# A nanobody interface on a DUF1398 family protein

A tyrosine on one strand of the target, a DUF1398 family protein from Enterobacteriaceae, meets both CDR1 and CDR3 of the starting nanobody. Hydrophobic strand residues and polar loops make up much of the surrounding site. All structures and changes in binding described here are computed predictions, not laboratory measurements.

Target sequence: MVAKKEYIQGIFWQHRMGTDFSRAATELKNSGIQGVSYHVASGDTVYYGKDGETLLLPGGKKKQLIIASDKNLAYLSYALRTYQAGLTKYSTFCEQIASAGVNLWIADLSRMTISYFTASGYLLREECIPAFLPSDIGHTQKN

Starting nanobody: EVQLVESGGGVVQPGGSLRLSCVASRIKVRYLRLAWYRQTPGNQRDWLATITTSGDTSYADSVKGRFTVSRDNAKNTVYLQMNSLRPEDTALYYCRDAYFEYWGQGTLVTVSS

Here is the predicted structure of the unmutated complex.
């Protein structure tokens, strides 16, 4: 079940401030969220609850990002590693994955996976979302 | 780009059954969060059922126990099995992919004696 908008925005804000995505995903799952989609060009985020419920969080008035037509898995991997290491802001991460050809990423909170897709629906990368552990760093080696 | 095509609509008597199909292209259906909706003239589309990427299903109260959503990954298709049909089930039925935000064109179901 989708929680109140303000609570979900707080979880998303923690993620944007460099909080480990594993923590955000775990909190969303415990709140009854089944899935999350992030639309890289617009910055829009959609949360999917049970019983057809959805919550759209608009990306704001930012200039839309251009999604590269050529896919680049190596650059996507680099963007992920540098962001997870705290070396880039979320806005930089989004620019980098757009340059790598990512149109959309999907977190499936039932399976605890995140998948990165091109505009044509081609799967660039799928990875497990590790369980959140009591770590102040928020970085884990689990697959 | 991702495309969805519904089929299987038609005319059926009250109490009858129909199976609707939603065929996806350019992406494997196992990556999609697919939902069925229906619409009568002058009204908004009503959510009926969802199948998640993991295969979990959920249903609107109005169809629970009568409708079943399922997925066949080999045929890249999601189905809506509709049993015990009533005249109020007469509508245009749509499948929708929530993640890529694509709709099918719709398939008409008419339940009349």

Numbering is sequential along each chain and follows no antibody scheme. The tyrosine, target Y48, contacts binder R33, A98 and Y99, while target F117 contacts binder I27, Y31 and F100. Each round mutates the parent, the best nanobody so far, and is judged against it.

## CDR1 and CDR2 around target F117 and R111

Round 1 makes Y31->K, and the predicted effect is negative. The parent's CDR1 tyrosine lies against target F117 and L123, whereas the lysine cannot be placed reliably. A flexible, charged side chain is probably a poor substitute for a ring on this hydrophobic patch.

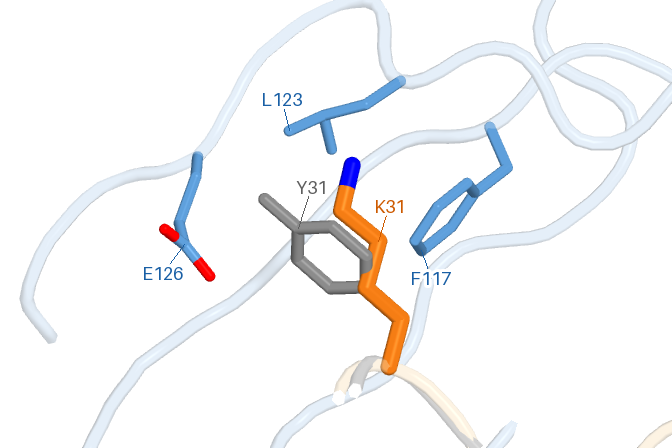
Y31->K overlaid on the parent's pose, with the old side chain gray, the new one orange, and target F117, L123 and E126 blue. Each close-up shows one of several predicted models, with close polar atoms joined by dashes; the text follows the consensus of the predictions, so the two can differ.

In round 2, S54->A is neutral in the prediction, so the parent stays. The CDR2 serine only grazes target S110 and R111, and alanine still grazes S110, suggesting that the hydroxyl contributes little in this parent.

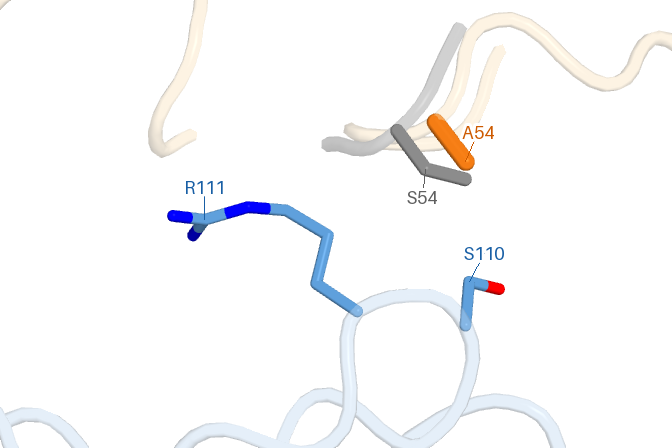
S54->A beside target S110 and R111.

Y31->N, in round 3, has a negative predicted effect. The ring that covers target F117 and L123 is gone, and the asparagine's position is uncertain. Since an uncharged replacement also does worse, lost packing is a likelier cause than charge alone.

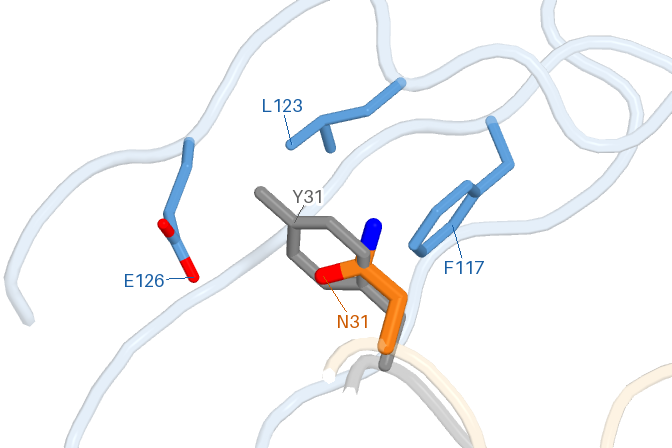
Y31->N with target F117, L123 and E126.

Round 4 tests T53->L, with no appreciable predicted effect, and the mutation is not kept. The CDR2 threonine touches and hydrogen-bonds to target D108. Leucine's side chain cannot form that bond and has no dependable placement, so the contacts do not explain why it is tolerated.

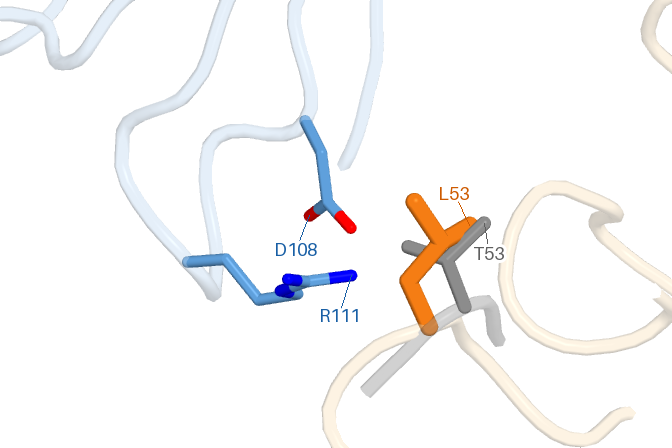
T53->L near target D108 and R111.

## CDR2 and CDR3 across the loops and strands

For Y59->A + A98->Y in round 5, the predicted effect is neutral, leaving the parent unchanged. Binder Y59 in CDR2 only brushes target D51, while binder A98 in CDR3 rests on target Y48 and hydrogen-bonds to it through the binder backbone. Neither replacement is modelled with confidence, so whether that bond survives is unclear.

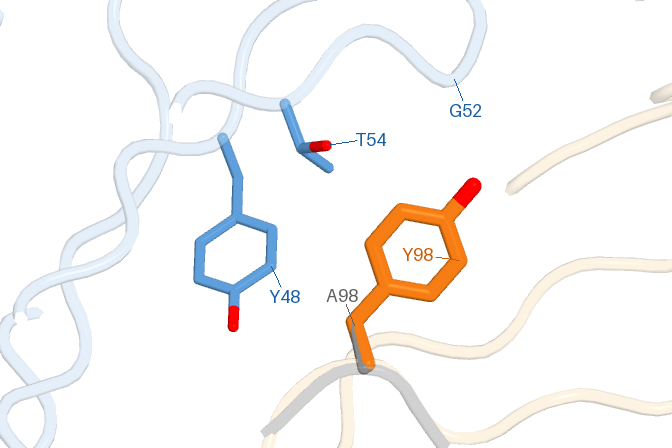
A98->Y with target Y48, G52 and T54.

Round 6 combines S58->V + F100->N, and the predicted effect is negative. Binder S58 in CDR2 has marginal contact with target D51, but binder F100 in CDR3 sits against target L104, F117 and G121. Both new residues are poorly defined. Losing the ring from a nonpolar surface is the likelier cause, although the mutations are not separated.

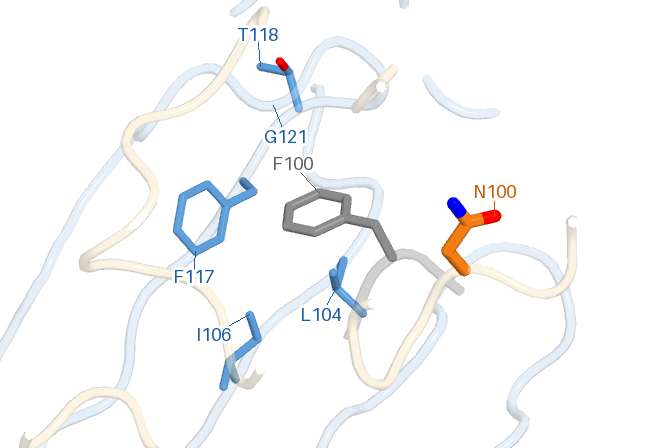
F100->N overlaid on the parent's pose, with target L104, I106, F117, T118 and G121.

In round 7, T52->N + T53->S has a positive predicted effect, and both CDR2 mutations enter the parent. Binder N52 keeps the threonine's light contact with target Q34 and also brushes target S110. Binder S53 preserves the hydrogen bond to target D108, but its packing moves from that residue to target R111. These small polar groups may fit the polar edge of the site better, though neither can be credited alone.

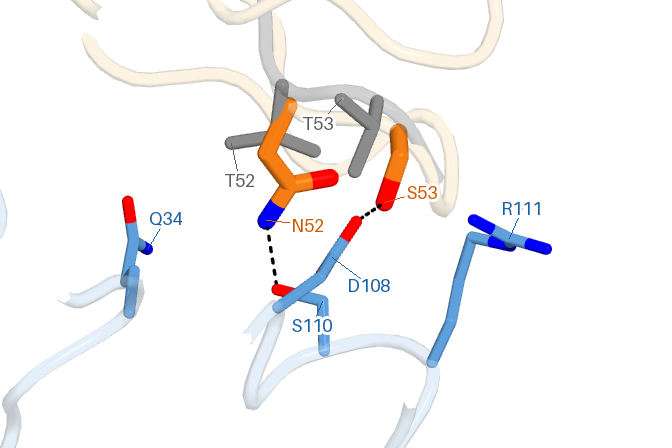
T52->N + T53->S among target Q34, D108, S110 and R111.

Round 8 introduces F100->P, with a strongly negative predicted effect. The phenylalanine's contacts with target L104, F117 and G121 give way to a proline that cannot be positioned reliably. Proline removes the aromatic surface and restricts the backbone, and either change could unsettle CDR3.

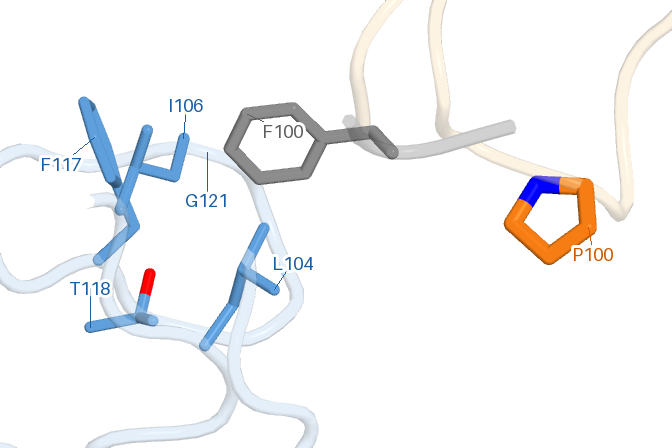
F100->P overlaid on the parent's pose, near target L104, I106, F117, T118 and G121.

## The surface around target Q34 and Y48

The predicted effect of R33->L in round 9 is strongly positive, and the variant becomes the parent. The CDR1 arginine lies against target Q34 and Y48 and hydrogen-bonds to target Q34 and the target G49 backbone. Leucine keeps only the packing with target Y48, but other contacts appear: binder N52 hydrogen-bonds to target Q34, binder Y99 meets target G35, and binder F100 reaches target I106. A compact nonpolar residue seems to suit the target's tyrosine ring while letting CDR2 and CDR3 settle closer.

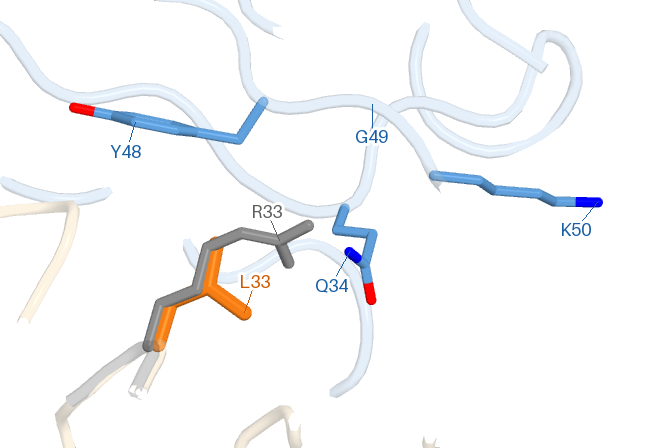
R33->L with target Q34, Y48, G49 and K50.

Round 10 makes L33->N, and the predicted effect is strongly negative. Asparagine gives up the packing with target Y48 and merely skims target Q34, to which binder N52 no longer hydrogen-bonds. A close approach of like charges, binder R30 and target R111, also disappears without rescuing the variant. Since asparagine is about the size of leucine, the position appears to need hydrophobicity as well as compactness.

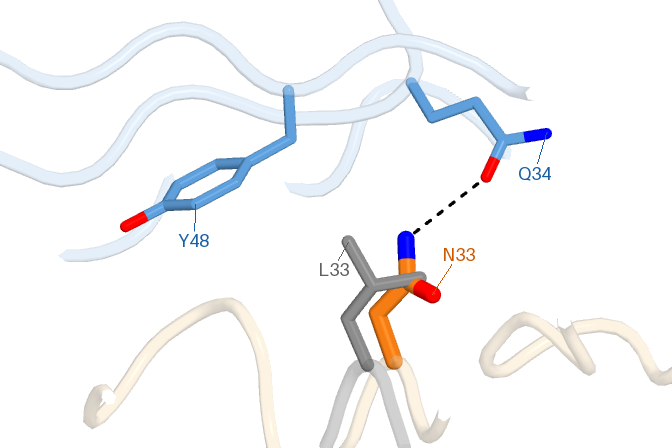
L33->N beside target Q34 and Y48.

G55->D + A98->L gives a positive predicted effect in round 11, and both are carried forward. Binder position 55 in CDR2 makes no stable target contact before or after. Binder L98 retains the alanine's backbone hydrogen bond and packing with target Y48. Elsewhere, binder L33 gains contact with target Q34, and binder S54 loses a hydrogen bond to the target S110 backbone. Leucine may cover the tyrosine more fully, but an indirect contribution from the aspartate cannot be excluded.

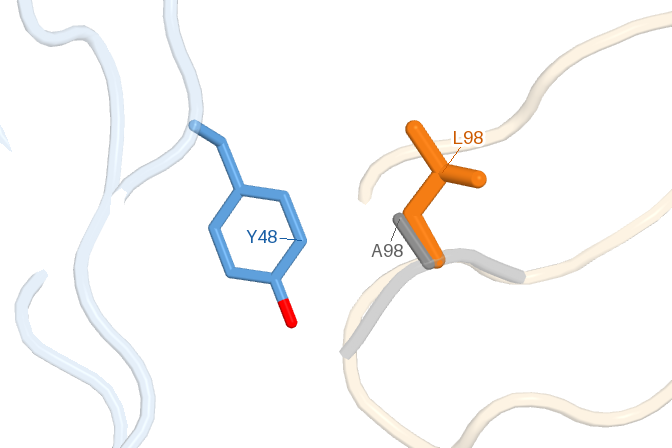
A98->L against target Y48.

## The aromatic contacts and their surroundings

Round 12 pairs Y31->S + S58->Y, with a large negative predicted effect. Binder S31 loses the tyrosine's packing with target F117 and L123 and has only glancing contact with target D108 and R111. Binder Y58 trades a faint contact with target D51 for packing against target Q34 and K50. The nanobody shifts, and binder S54 loses its remaining hydrogen bond to target S110. The result fits the earlier losses at position 31, although the bulky new tyrosine may contribute.

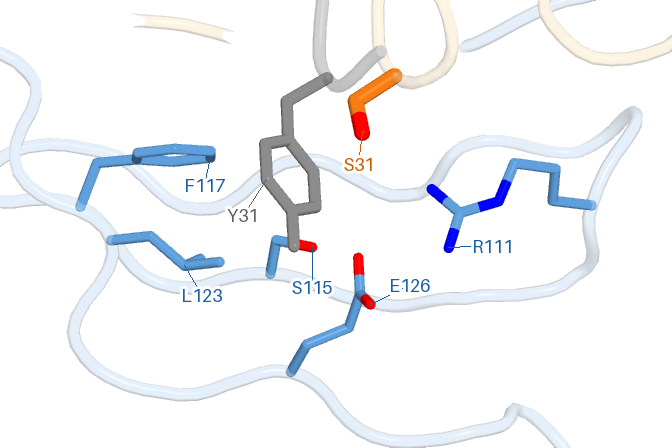
Y31->S with target R111, S115, F117, L123 and E126.

For I27->Q + Y99->V in round 13, the predicted effect is strongly negative. In the parent, CDR1 residue I27 touches target F117, and CDR3 residue Y99 spans target G35, Y48 and I106. Neither replacement has a well-defined position. Both plausibly weaken nonpolar packing, one by adding polarity and the other by shortening reach.

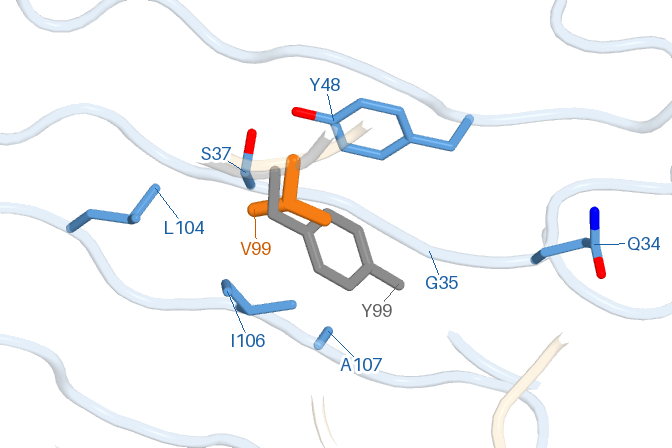
Y99->V among target Q34, G35, S37, Y48, L104, I106 and A107.

In round 14, R26->T + N52->S has a strongly negative predicted effect. Binder position 26 in CDR1 stays peripheral, brushing target S120 but no longer target G121. Binder S52 only grazes target Q34 and S110, losing the asparagine's hydrogen bond to Q34. Binder S54 gains packing and a hydrogen bond to the backbone at target S110, and binder S58 bonds to the target K50 backbone, but these do not compensate. Serine may be too short to hold target Q34, though its effect is not isolated.

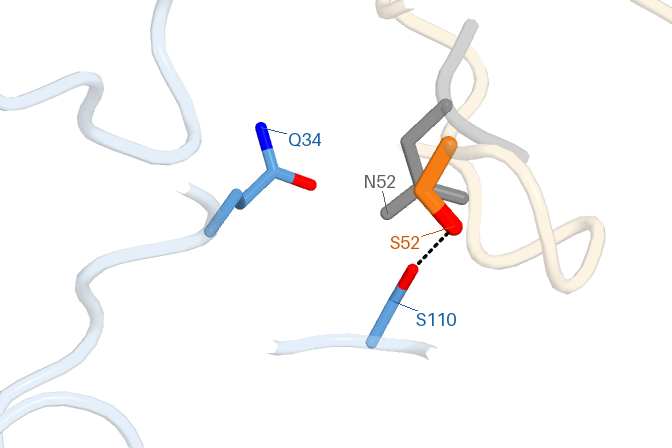
N52->S near target Q34 and S110.

Round 15 tests Y99->T alone, and the predicted effect is strongly negative. The tyrosine bridges target G35, Y48 and I106, whereas the threonine's placement is uncertain. Together with the valine variant, this suggests that short, branched side chains cannot span this surface, with or without a hydroxyl.

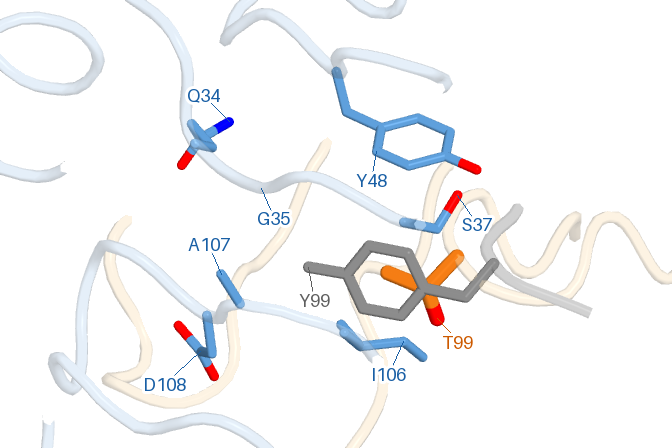
Y99->T with target Q34, G35, S37, Y48, I106, A107 and D108.

## The loops at the rim

I27->L + S58->R, in round 16, has a neutral predicted effect and is not adopted. Packing at binder position 27 moves from target F117 to target G121. Where the serine hardly reaches target D51, binder R58 forms a salt bridge with it and lies against target K50. Binder S54 also gains a hydrogen bond to the target S110 backbone. These polar contacts may be worth little in competition with water, or the two mutations may offset each other.

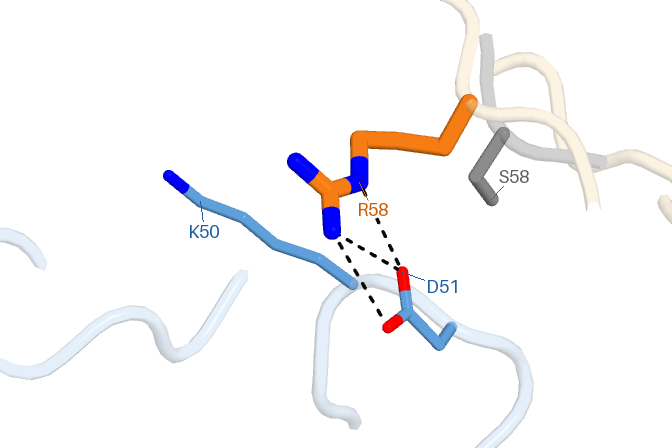
S58->R beside target K50 and D51.

Round 17 makes R26->Q + S54->N, with essentially no predicted effect, so the parent stands. Binder Q26 skims target S120 and G121 just as the arginine does. Binder N54 rests against target S110 in place of the serine's hydrogen bond, suggesting that this bond is dispensable.

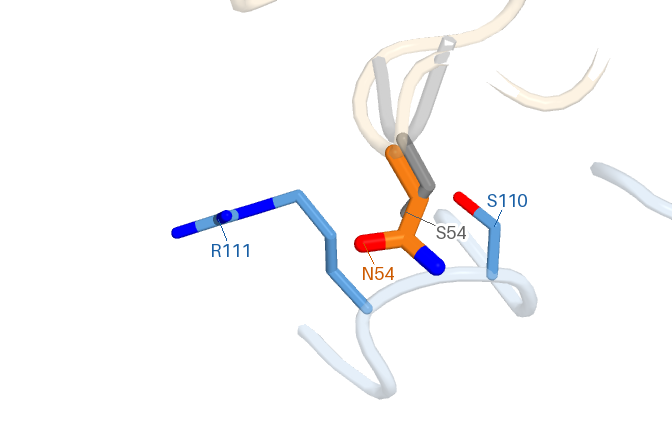
S54->N near target S110 and R111.

## What the target wants from a binder

The best design is the parent established in round 11, carrying R33->L + T52->N + T53->S + G55->D + A98->L. Relative to the start, the predicted effect is strongly positive, and the interface is modelled with confidence.

Final nanobody: EVQLVESGGGVVQPGGSLRLSCVASRIKVRYLLLAWYRQTPGNQRDWLATINSSDDTSYADSVKGRFTVSRDNAKNTVYLQMNSLRPEDTALYYCRDLYFEYWGQGTLVTVSS

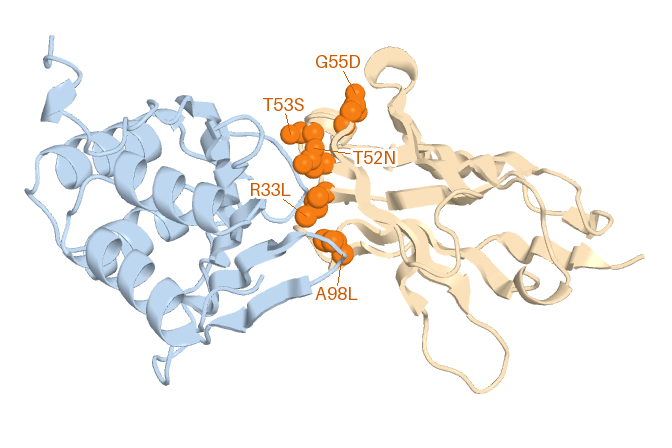
The final complex, with the target pale blue, the binder pale orange, and side chains that differ from the start as orange spheres.

The predictions favor aromatic side chains over the target's hydrophobic surface: binder Y31 on target F117 and L123, binder Y99 on target G35, Y48 and I106, and binder F100 on target L104, I106 and F117. Beside target Y48 they favor a compact hydrophobic residue at binder position 33, where leucine gives the clearest gain from a single mutation. Leucine also fits at binder position 98, with the backbone hydrogen bond preserved, although its benefit is seen only together with binder D55.

At the polar edge, paired mutations point to small hydrogen-bonding residues, with binder N52 engaging target Q34 and binder S53 engaging target D108 and S110. Binder I27 on target F117 and framework W47 on target D51 and G52 add packing, though W47 is untested. Binder position 54 is tolerant, and a variant with a salt bridge from position 58 shows no net predicted gain. The predictions argue against polar, short or proline replacements for the three aromatics, against arginine or asparagine at binder position 33, and, less certainly, against shortening binder N52.